# Substitutions in a minibinder against an archaeal exosome protein

The target was an exosome protein from Archaea.

Target sequence: MADDRFSVRVHVSAMDDANIVQQALQAWLGEVDIERSSYASHAGPTMMTLSVDLRRKADLRIAWAGLEVRALNTLLGEVVERLDDEGGLHFRVDLDHLVAGRAALAPPGAARSAKVRCKVAVYPGQTAEDRIRDMIEVALKNTR

Starting binder sequence: MKKEIEIKLTIYKENDRDGEDDYKLEVFIDGEPYATIRLKDFDEWDAEYMKSDLQKFLEKLQQ

Structure prediction before any mutation:
């Protein structure tokens, strides 16, 4: 479809507090719908996945602008490396920093993170790379 | 006396182009099956993290 998307997914382990993680996501992304998907067993703890799927232009703008400047600059230099075959950009936001109020890129190999995918609609004369670079450059001008 | 906790992580359904599969965590306490938890669309690093933290959680409950 001809929609841009910004998706965030966080796996909350048995040792983490899903309410604290959800509050951190809301601080970053604003008033957005967060889906909770629980993993339960007969006798084990509840673990869950928190999911956000942003499709409105204003919501994507808030999500991009909420990333810290260092993260935006790093992503701007790594767009090609982070694109998948379908034009989706992938990165991770560090969970510990996020809970502390900073949407910072996760270190390589870090599992305690929010997984992000941003897919853009591409029209004739455009590339996904150029569309994503533009989004990041706009965010750099509007960082919070 | 503390019970022995073992958790096995295995792929139970390969279904993914992006390095994500379906996993299961099988929990054994003193060698007896205790719980099975199914993780849908996880990459291996996320699944290992869930296993490690589940182990810690269950060990803390014994204290």
């Amino acid at each position: 479809m001809a929609d841009d998307r910004f998706s965030v997914r966080v796996h909350v382990s048995a040792m983490d507090d899903a309410n604290i993680v959800q509050q951190a996501l809301q601080a970053w992304l604003g008033e957005v719908d967060i889906e909770r998907s629980s993993y339960a067993s007969h006798a084990g703890p509840t673990m869950m996945t928190l999911s956000v799927d942003l499709r409105r232009k204003a919501d994507l703008r808030i999500a991009w602008a909420g990333l810290e400047v260092r993260a935006l600059n790093t992503l701007l230099g790594e767009v090609v490396e982070r694109l998948d075959d379908e034009g989706g950009l992938h990165f991770r936001v560090d969970l510990d920093h996020l809970v502390a109020g900073r949407a910072a890129l996760a270190p390589p190999g870090a599992a305690r993170s929010a997984k992000v995918r941003c897919k853009v609609a591409v029209y004739p004369g455009q590339t996904a790379e150029d569309r994503i670079r533009d989004m990041i450059e706009v965010a750099l001008k509007n960082t919070r | 006396m503390k019970k022995e906790i073992e958790i096995k992580l295995t792929i139970y359904k390969e279904n993914d182009r992006d390095g994500e599969d379906d996993y299961k965590l099988e929990v054994f306490i003193d060698g007896e099956p205790y719980a099975t938890i199914r993780l849908k669309d996880f990459d291996e690093w996320d699944a290992e993290y869930m296993k490690s933290d589940l182990q810690k959680f269950l060990e803390k409950l014994q204290q």

All structures and binding effects described here were predicted by computation, not measured.

## Y34E

Replacing Y34, on the binder's third strand, with glutamate was predicted to strengthen binding. The tyrosine had rested against target A43 and hydrogen-bonded to its backbone, whereas the glutamate made no lasting contact with the target. Binder Y49 also lost a hydrogen bond to target D16. Since contacts were only lost, they did not explain the gain. This variant became the parent, the design on which further substitutions were made and against which they were judged.

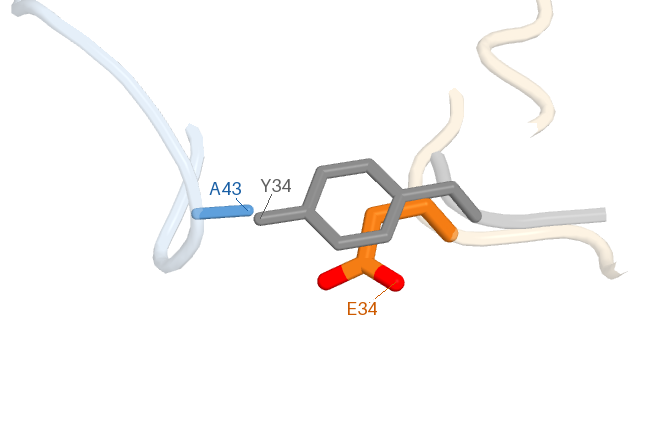
Binder Y34E near target A43, with the old side chain in gray, the new one in orange and the target in blue. The close-ups each come from a single predicted structure, whose polar contacts are dashed; the description keeps to bonds found in a majority of the models.

## M50F

In the binder's first helix, M50F was predicted to be harmless but no improvement. Methionine had lain against target V12, S13 and M47, and phenylalanine kept these neighbors while also reaching H11. Binder D53 gained hydrogen bonds to the backbone of target A14 and M15, while binder K56 lost contact with M15. The site seemed to accept either large nonpolar side chain, and the added contacts brought no net benefit. The parent kept M50.

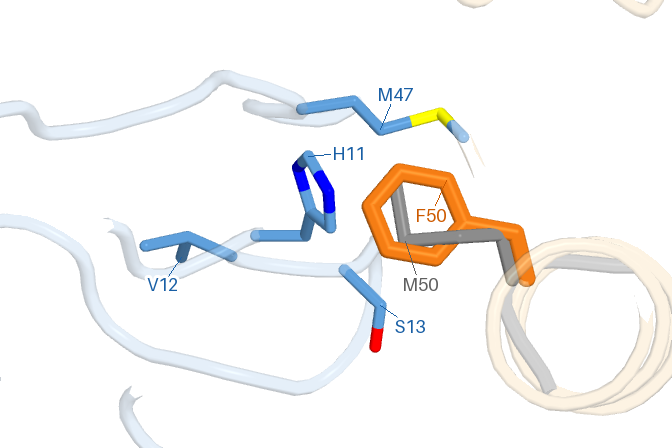
Binder M50F with target H11, V12, S13 and M47.

## D53A

D53A, in the same helix, was predicted to be helpful. The aspartate had touched target S13 and M15 and hydrogen-bonded to S13, but it also sat close to the negatively charged target D16. Alanine kept only the M15 contact, and binder Y49 picked up a hydrogen bond to S13. Relief of repulsion between like charges plausibly outweighed the bond that the aspartate had supplied. D53A joined Y34E in the parent.

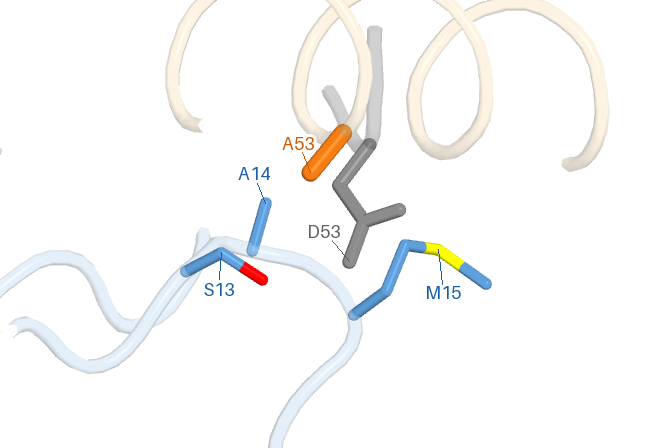
Binder D53A with target S13, A14 and M15.

## K56M

Predicted binding was essentially unchanged by K56M, farther along the helix. Both lysine and methionine leaned against target M15. Lysine has a long hydrocarbon stem beneath its charged tip, so it may already have offered what methionine could provide here. The substitution was not kept.

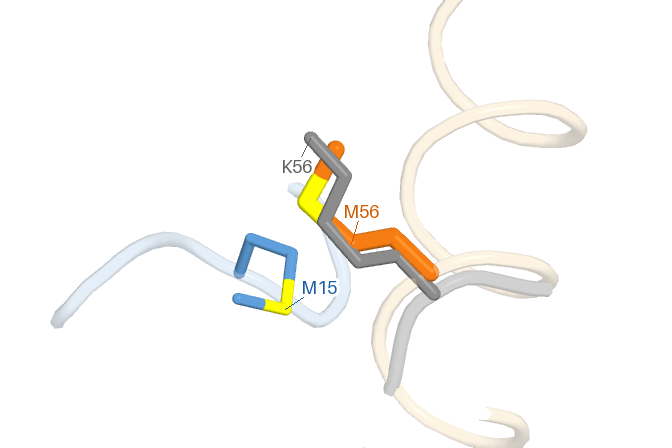
Binder K56M beside target M15.

## D41L

On the third strand, D41L was predicted to weaken binding. Binder D41 had formed a backbone hydrogen bond with target R9, but leucine only grazed that residue. Leucine has the same backbone groups as aspartate, so the effect was probably indirect: the strand may have shifted, or a negative charge near the arginine may have helped hold it in place. D41 stayed.

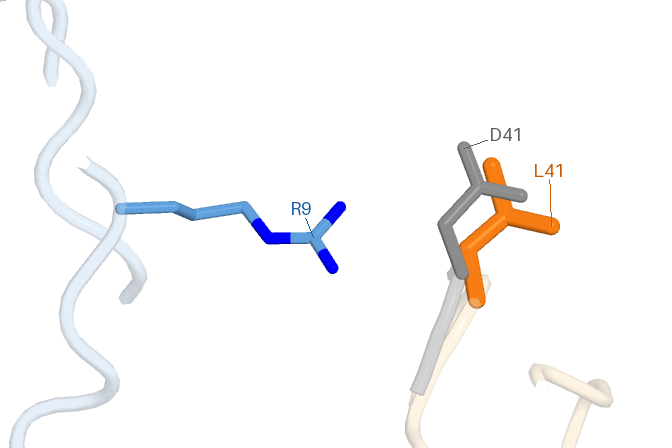
Binder D41L beside target R9.

## K56L

Leucine at helix position 56 was predicted to be harmless, with no gain over the parent. It met target M15 just as lysine had. Together with K56M, this suggested that the position cared little whether its side chain was charged or nonpolar, straight or branched. The parent retained lysine.

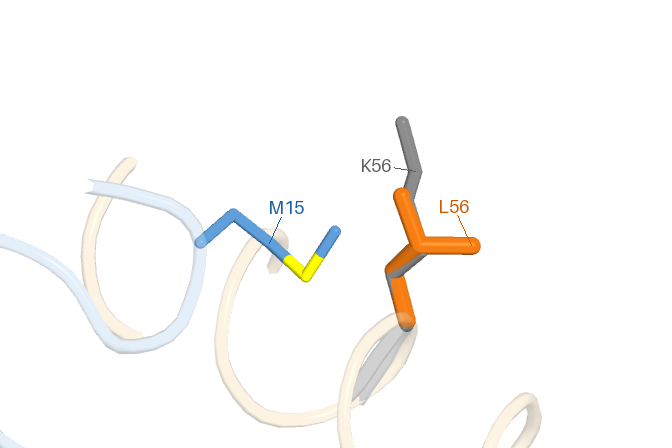
Binder K56L beside target M15.

## D46Y

The helix substitution D46Y was predicted to be very harmful. The aspartate had sat against target H11 and formed salt bridges with target R92 and K115. With tyrosine, the binder could not be placed reliably on the target, so no new contacts could be assigned. Losing a negative charge beside these basic residues was a likely cause, and the bulky ring may have added crowding. The variant was discarded.

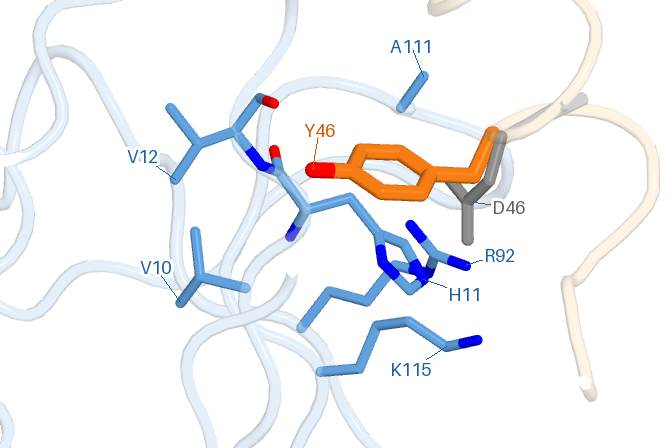
The D46Y variant laid onto the parent's pose, with target V10, H11, V12, R92, A111 and K115.

## Y49K

Y49K, also in the helix, was predicted to weaken binding greatly. The tyrosine had nestled against target S13, A111 and R112, with hydrogen bonds to S13 and R112. The lysine variant gave no trustworthy model of the complex. Tyrosine combines a broad ring with a hydroxyl, and lysine probably replaced neither well, while also bringing a positive charge toward target R112. Y49 was retained.

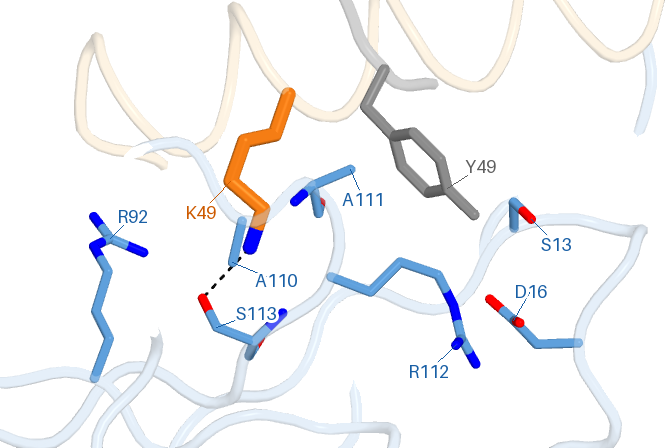
Binder Y49K with target S13, D16, R92, A110, A111, R112 and S113.

## W45Y

Exchanging the helix residue W45 for tyrosine was predicted to be neutral. Tryptophan had touched target R92 and G109, and the smaller ring reached only G109. The contact with R92 therefore seemed dispensable for this side chain, although a swap between aromatic residues could not show whether a ring was needed at all. The parent was unchanged.

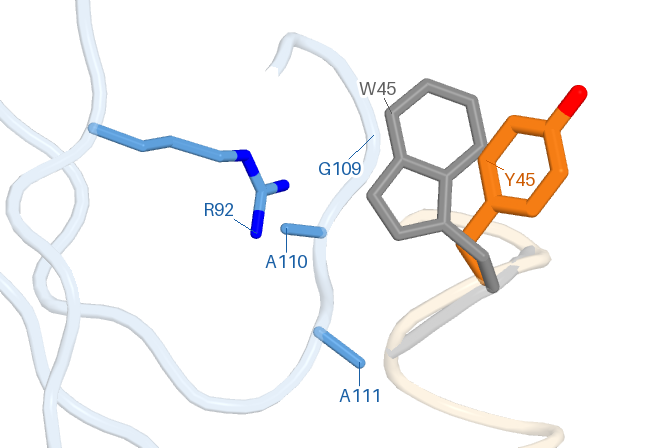
Binder W45Y with target R92, G109, A110 and A111.

## D46W

Tryptophan at helix position 46 was predicted to weaken binding severely. It removed the aspartate that had contacted target H11 and paired with target R92 and K115, and the binder's placement became uncertain. This echoed D46Y, but both substitutions removed charge and added bulk at once, so those causes could not be separated. The parent kept D46.

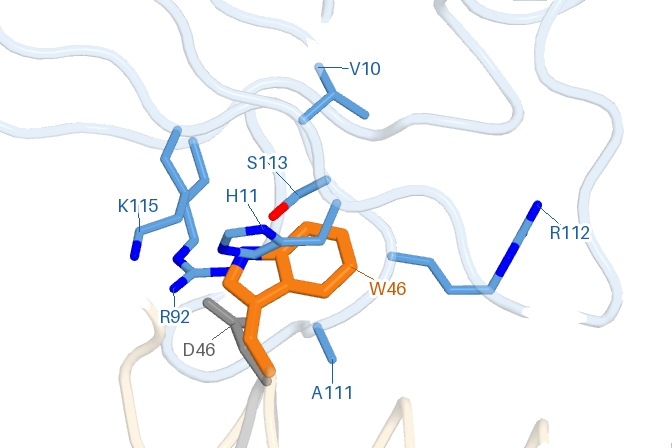
The D46W variant laid onto the parent's pose, with target residues including H11, R92 and K115.

## Y49D

Y49D was predicted to be highly harmful. No dependable arrangement of the complex emerged once this helix position lost the tyrosine that had spanned target S13, A111 and R112. An acid might have seemed a good partner for R112, but aspartate is short, and target D16 also lay nearby. With both a positive and a negative replacement faring badly, loss of tyrosine's shape and hydrogen bonding was the simplest explanation. The variant was dropped.

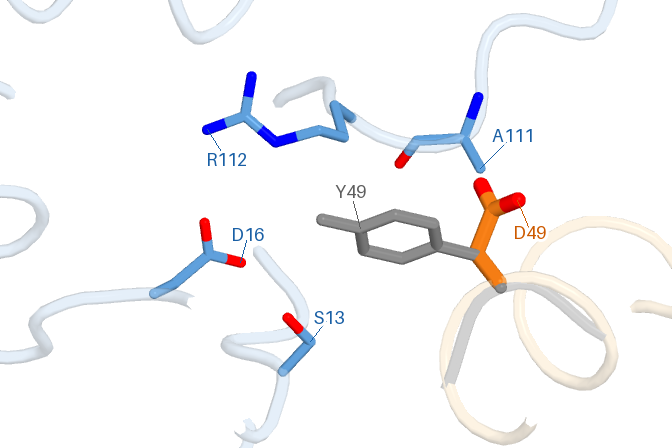
The Y49D variant laid onto the parent's pose, with target S13, D16, A111 and R112.

## F42H

On the third strand, F42H was predicted to weaken binding sharply. Phenylalanine had fitted against target H11 and Y39, whereas the histidine variant could not be positioned with confidence. Histidine is also aromatic, but it is smaller and much more polar, so a ring alone was apparently not enough. F42 remained.

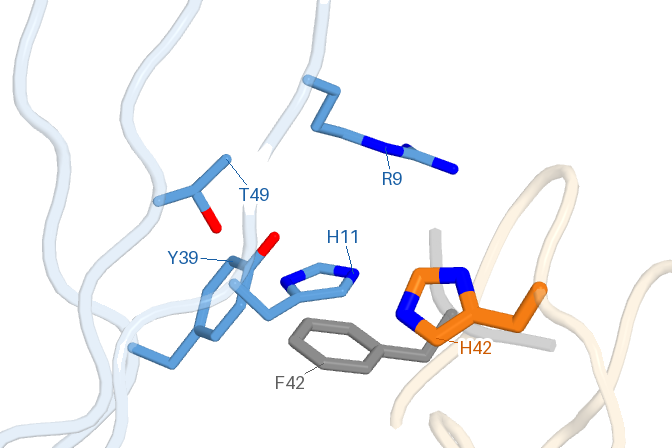
Binder F42H with target R9, H11, Y39 and T49.

## F42S

Serine at the same strand position was also predicted to be very harmful. It still touched target H11 and even hydrogen-bonded to it, but it did not reach target Y39. Losses spread elsewhere: binder E20 gave up its salt bridge with target R9, binder L39 left target Y39, and binder A53 left target M15. Both variants at position 42 suggested that a large nonpolar ring helped seat the binder, a role the new hydrogen bond did not fill. F42S was not adopted.

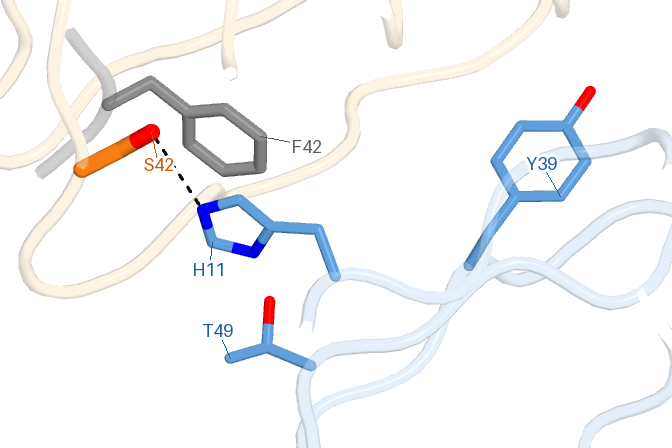
Binder F42S with target H11, Y39 and T49.

## A35E

A35E, on the third strand, was predicted to strengthen binding. Alanine had made no consistent contact with the target. Glutamate reached a target loop, lying against S41 and H42 and hydrogen-bonding to S41 and to the backbone of H42 and A43. A carboxylate can accept hydrogen bonds from a serine hydroxyl and exposed backbone amides, which probably explained the fit.

Other contacts shifted too. Binder I37 traded target Y39 for S41, binder L54 traded target M47 for A14, binder F57 gained target G44, and binder K56 lost target M15. A35E was carried forward with Y34E and D53A.

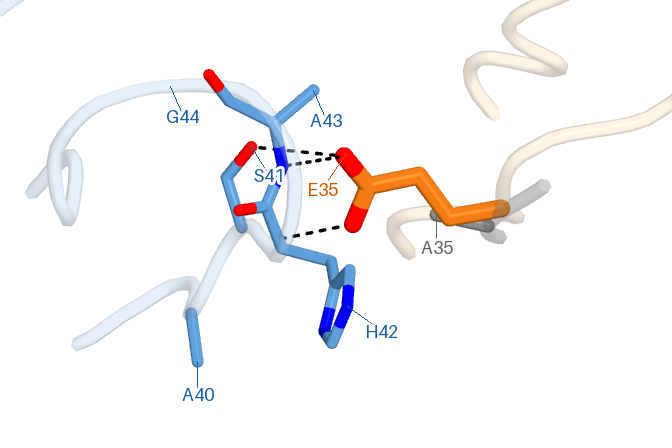
Binder A35E with target A40, S41, H42, A43 and G44.

## D43I

In the loop between the binder's third strand and its helix, D43I was predicted to be severely harmful. The aspartate had formed salt bridges with target R92 and K115, and the isoleucine variant yielded no reliable binding geometry. A nonpolar side chain cannot pair with those charges. As at position 46, the result suggested that this basic patch favored acidic partners. The parent kept D43.

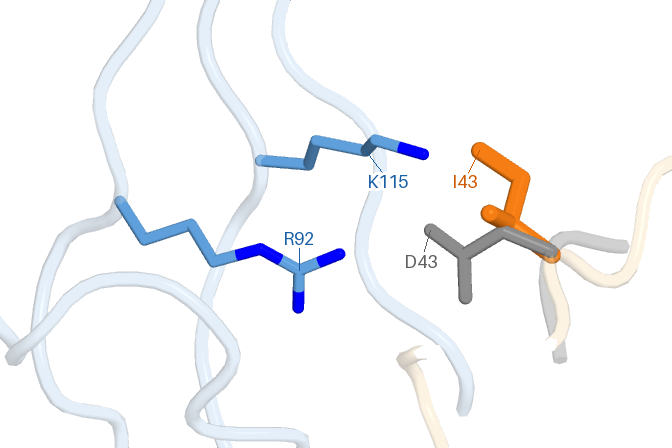
The D43I variant laid onto the parent's pose, with target R92 and K115.

## M50H

Histidine at helix position 50 was predicted to weaken binding greatly. In the parent, methionine touched target H11, V12, S13 and M47. Histidine lost M47, kept the others and added a hydrogen bond to the H11 backbone. Binder D41 also gained a backbone hydrogen bond to target H11, but binder L39 lost target Y39, and binder Y49 lost its hydrogen bonds to target S13 and D16.

Because phenylalanine had been tolerated here in an earlier parent, polarity was a likelier problem than ring shape. M50 stayed.

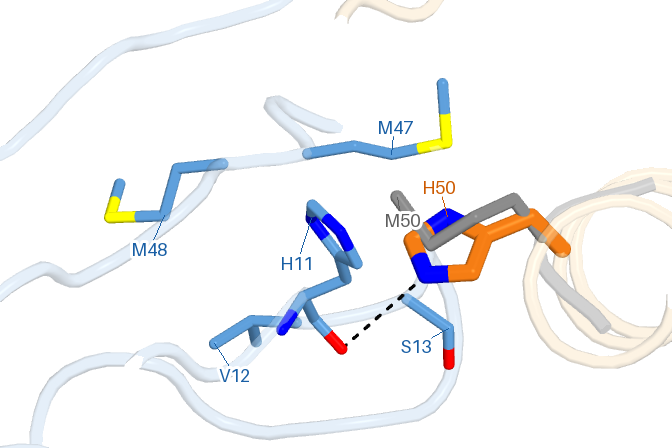
Binder M50H with target H11, V12, S13, M47 and M48.

## K40H

The third-strand substitution K40H was predicted to be harmless, leaving binding about level. Lysine and histidine each only brushed target Y39, and binder K56 regained contact with target M15 to no evident benefit. Position 40 seemed too peripheral for this exchange to matter, and it was not carried forward.

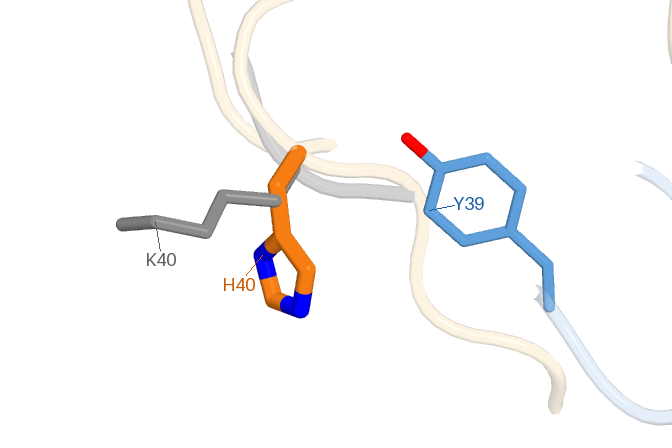
Binder K40H beside target Y39.

## E20L

E20L, in a binder loop, was predicted to make little difference. Glutamate had formed salt bridges with target R9 and K115, while leucine made only glancing contact with K115. Binder I37 gained contact with target Y39. That gain may have offset the loss, or these salt bridges may have been worth little, as often happens when water competes for the charges. Unlike D43, this acid appeared replaceable, though the parent retained it.

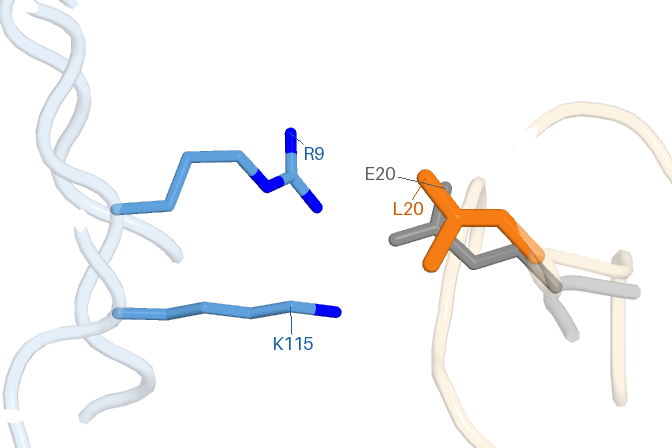
Binder E20L with target R9 and K115.

## E35L

Changing the third-strand E35 to leucine was predicted to be harmful. The glutamate's hydrogen bonds to target S41, H42 and A43 disappeared, and leucine scarcely reached S41. Binder I37, L54 and F57 lost their respective contacts with target S41, A14 and G44. Binder D46 regained a salt bridge to target K115 that this parent lacked, and binder K56 again met target M15, but these did not compensate. With alanine and leucine both inferior to glutamate, the benefit probably came from polar bonding rather than size alone. E35 was kept.

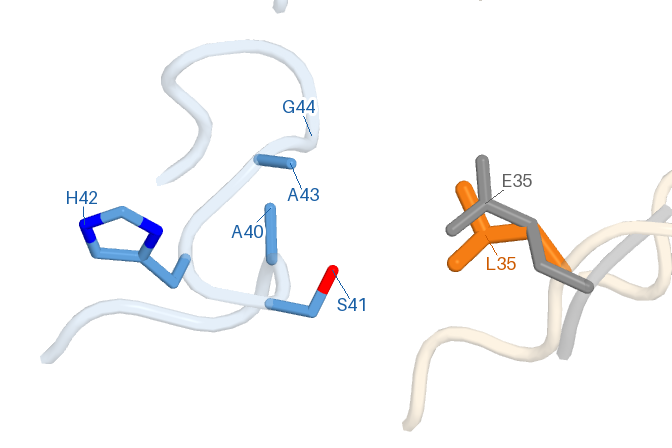
Binder E35L with target A40, S41, H42, A43 and G44.

## The resulting design

The best design combined Y34E, A35E and D53A. It was predicted to bind far better than the starting design, and its interface was modelled with confidence.

Final binder sequence: MKKEIEIKLTIYKENDRDGEDDYKLEVFIDGEPEETIRLKDFDEWDAEYMKSALQKFLEKLQQ

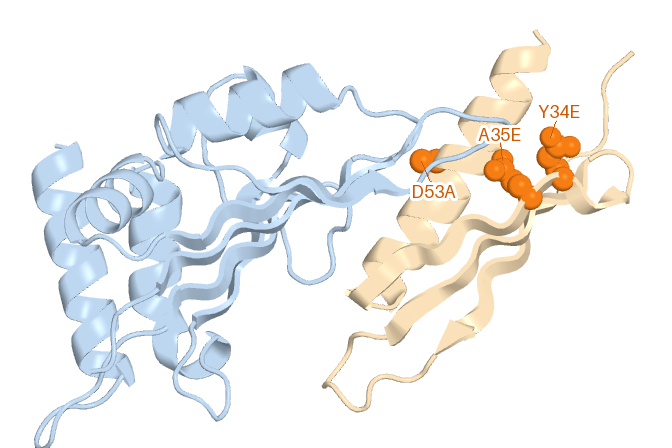
The whole final complex, with the target in pale blue, the binder in pale orange and the side chains changed by Y34E, A35E and D53A as orange spheres.

## What this target wants from a binder

The predictions favored acidic side chains in specific places: aspartates at binder positions 43 and 46, facing the basic patch of target R92 and K115, and glutamate at 35, hydrogen-bonding to the target loop from S41 to A43. Aspartate was also preferred to leucine at 41, beside target R9. Near target D16, however, alanine at 53 was preferred to an acid. Glutamate was favored over tyrosine at 34 for reasons the contacts did not reveal.

The predictions also favored large side chains against the target's H11 to S13 stretch: phenylalanine at 42, which also reached target Y39; tyrosine at 49, which also reached target A111 and R112; and nonpolar methionine or phenylalanine at 50, which also reached target M47. Binder I37, L39, L54, F57 and L58 supplied further nonpolar contacts but were never varied. Positions 20, 40, 45 and 56 tolerated the substitutions tried without improving.

The changes to avoid, according to the predictions, were bulky uncharged residues in place of the acids at 35, 41, 43 or 46, polar residues at 42 or 50, and charged replacements for Y49. At 42 and 50, even a new hydrogen bond did not make up for the loss of a well-fitted nonpolar side chain.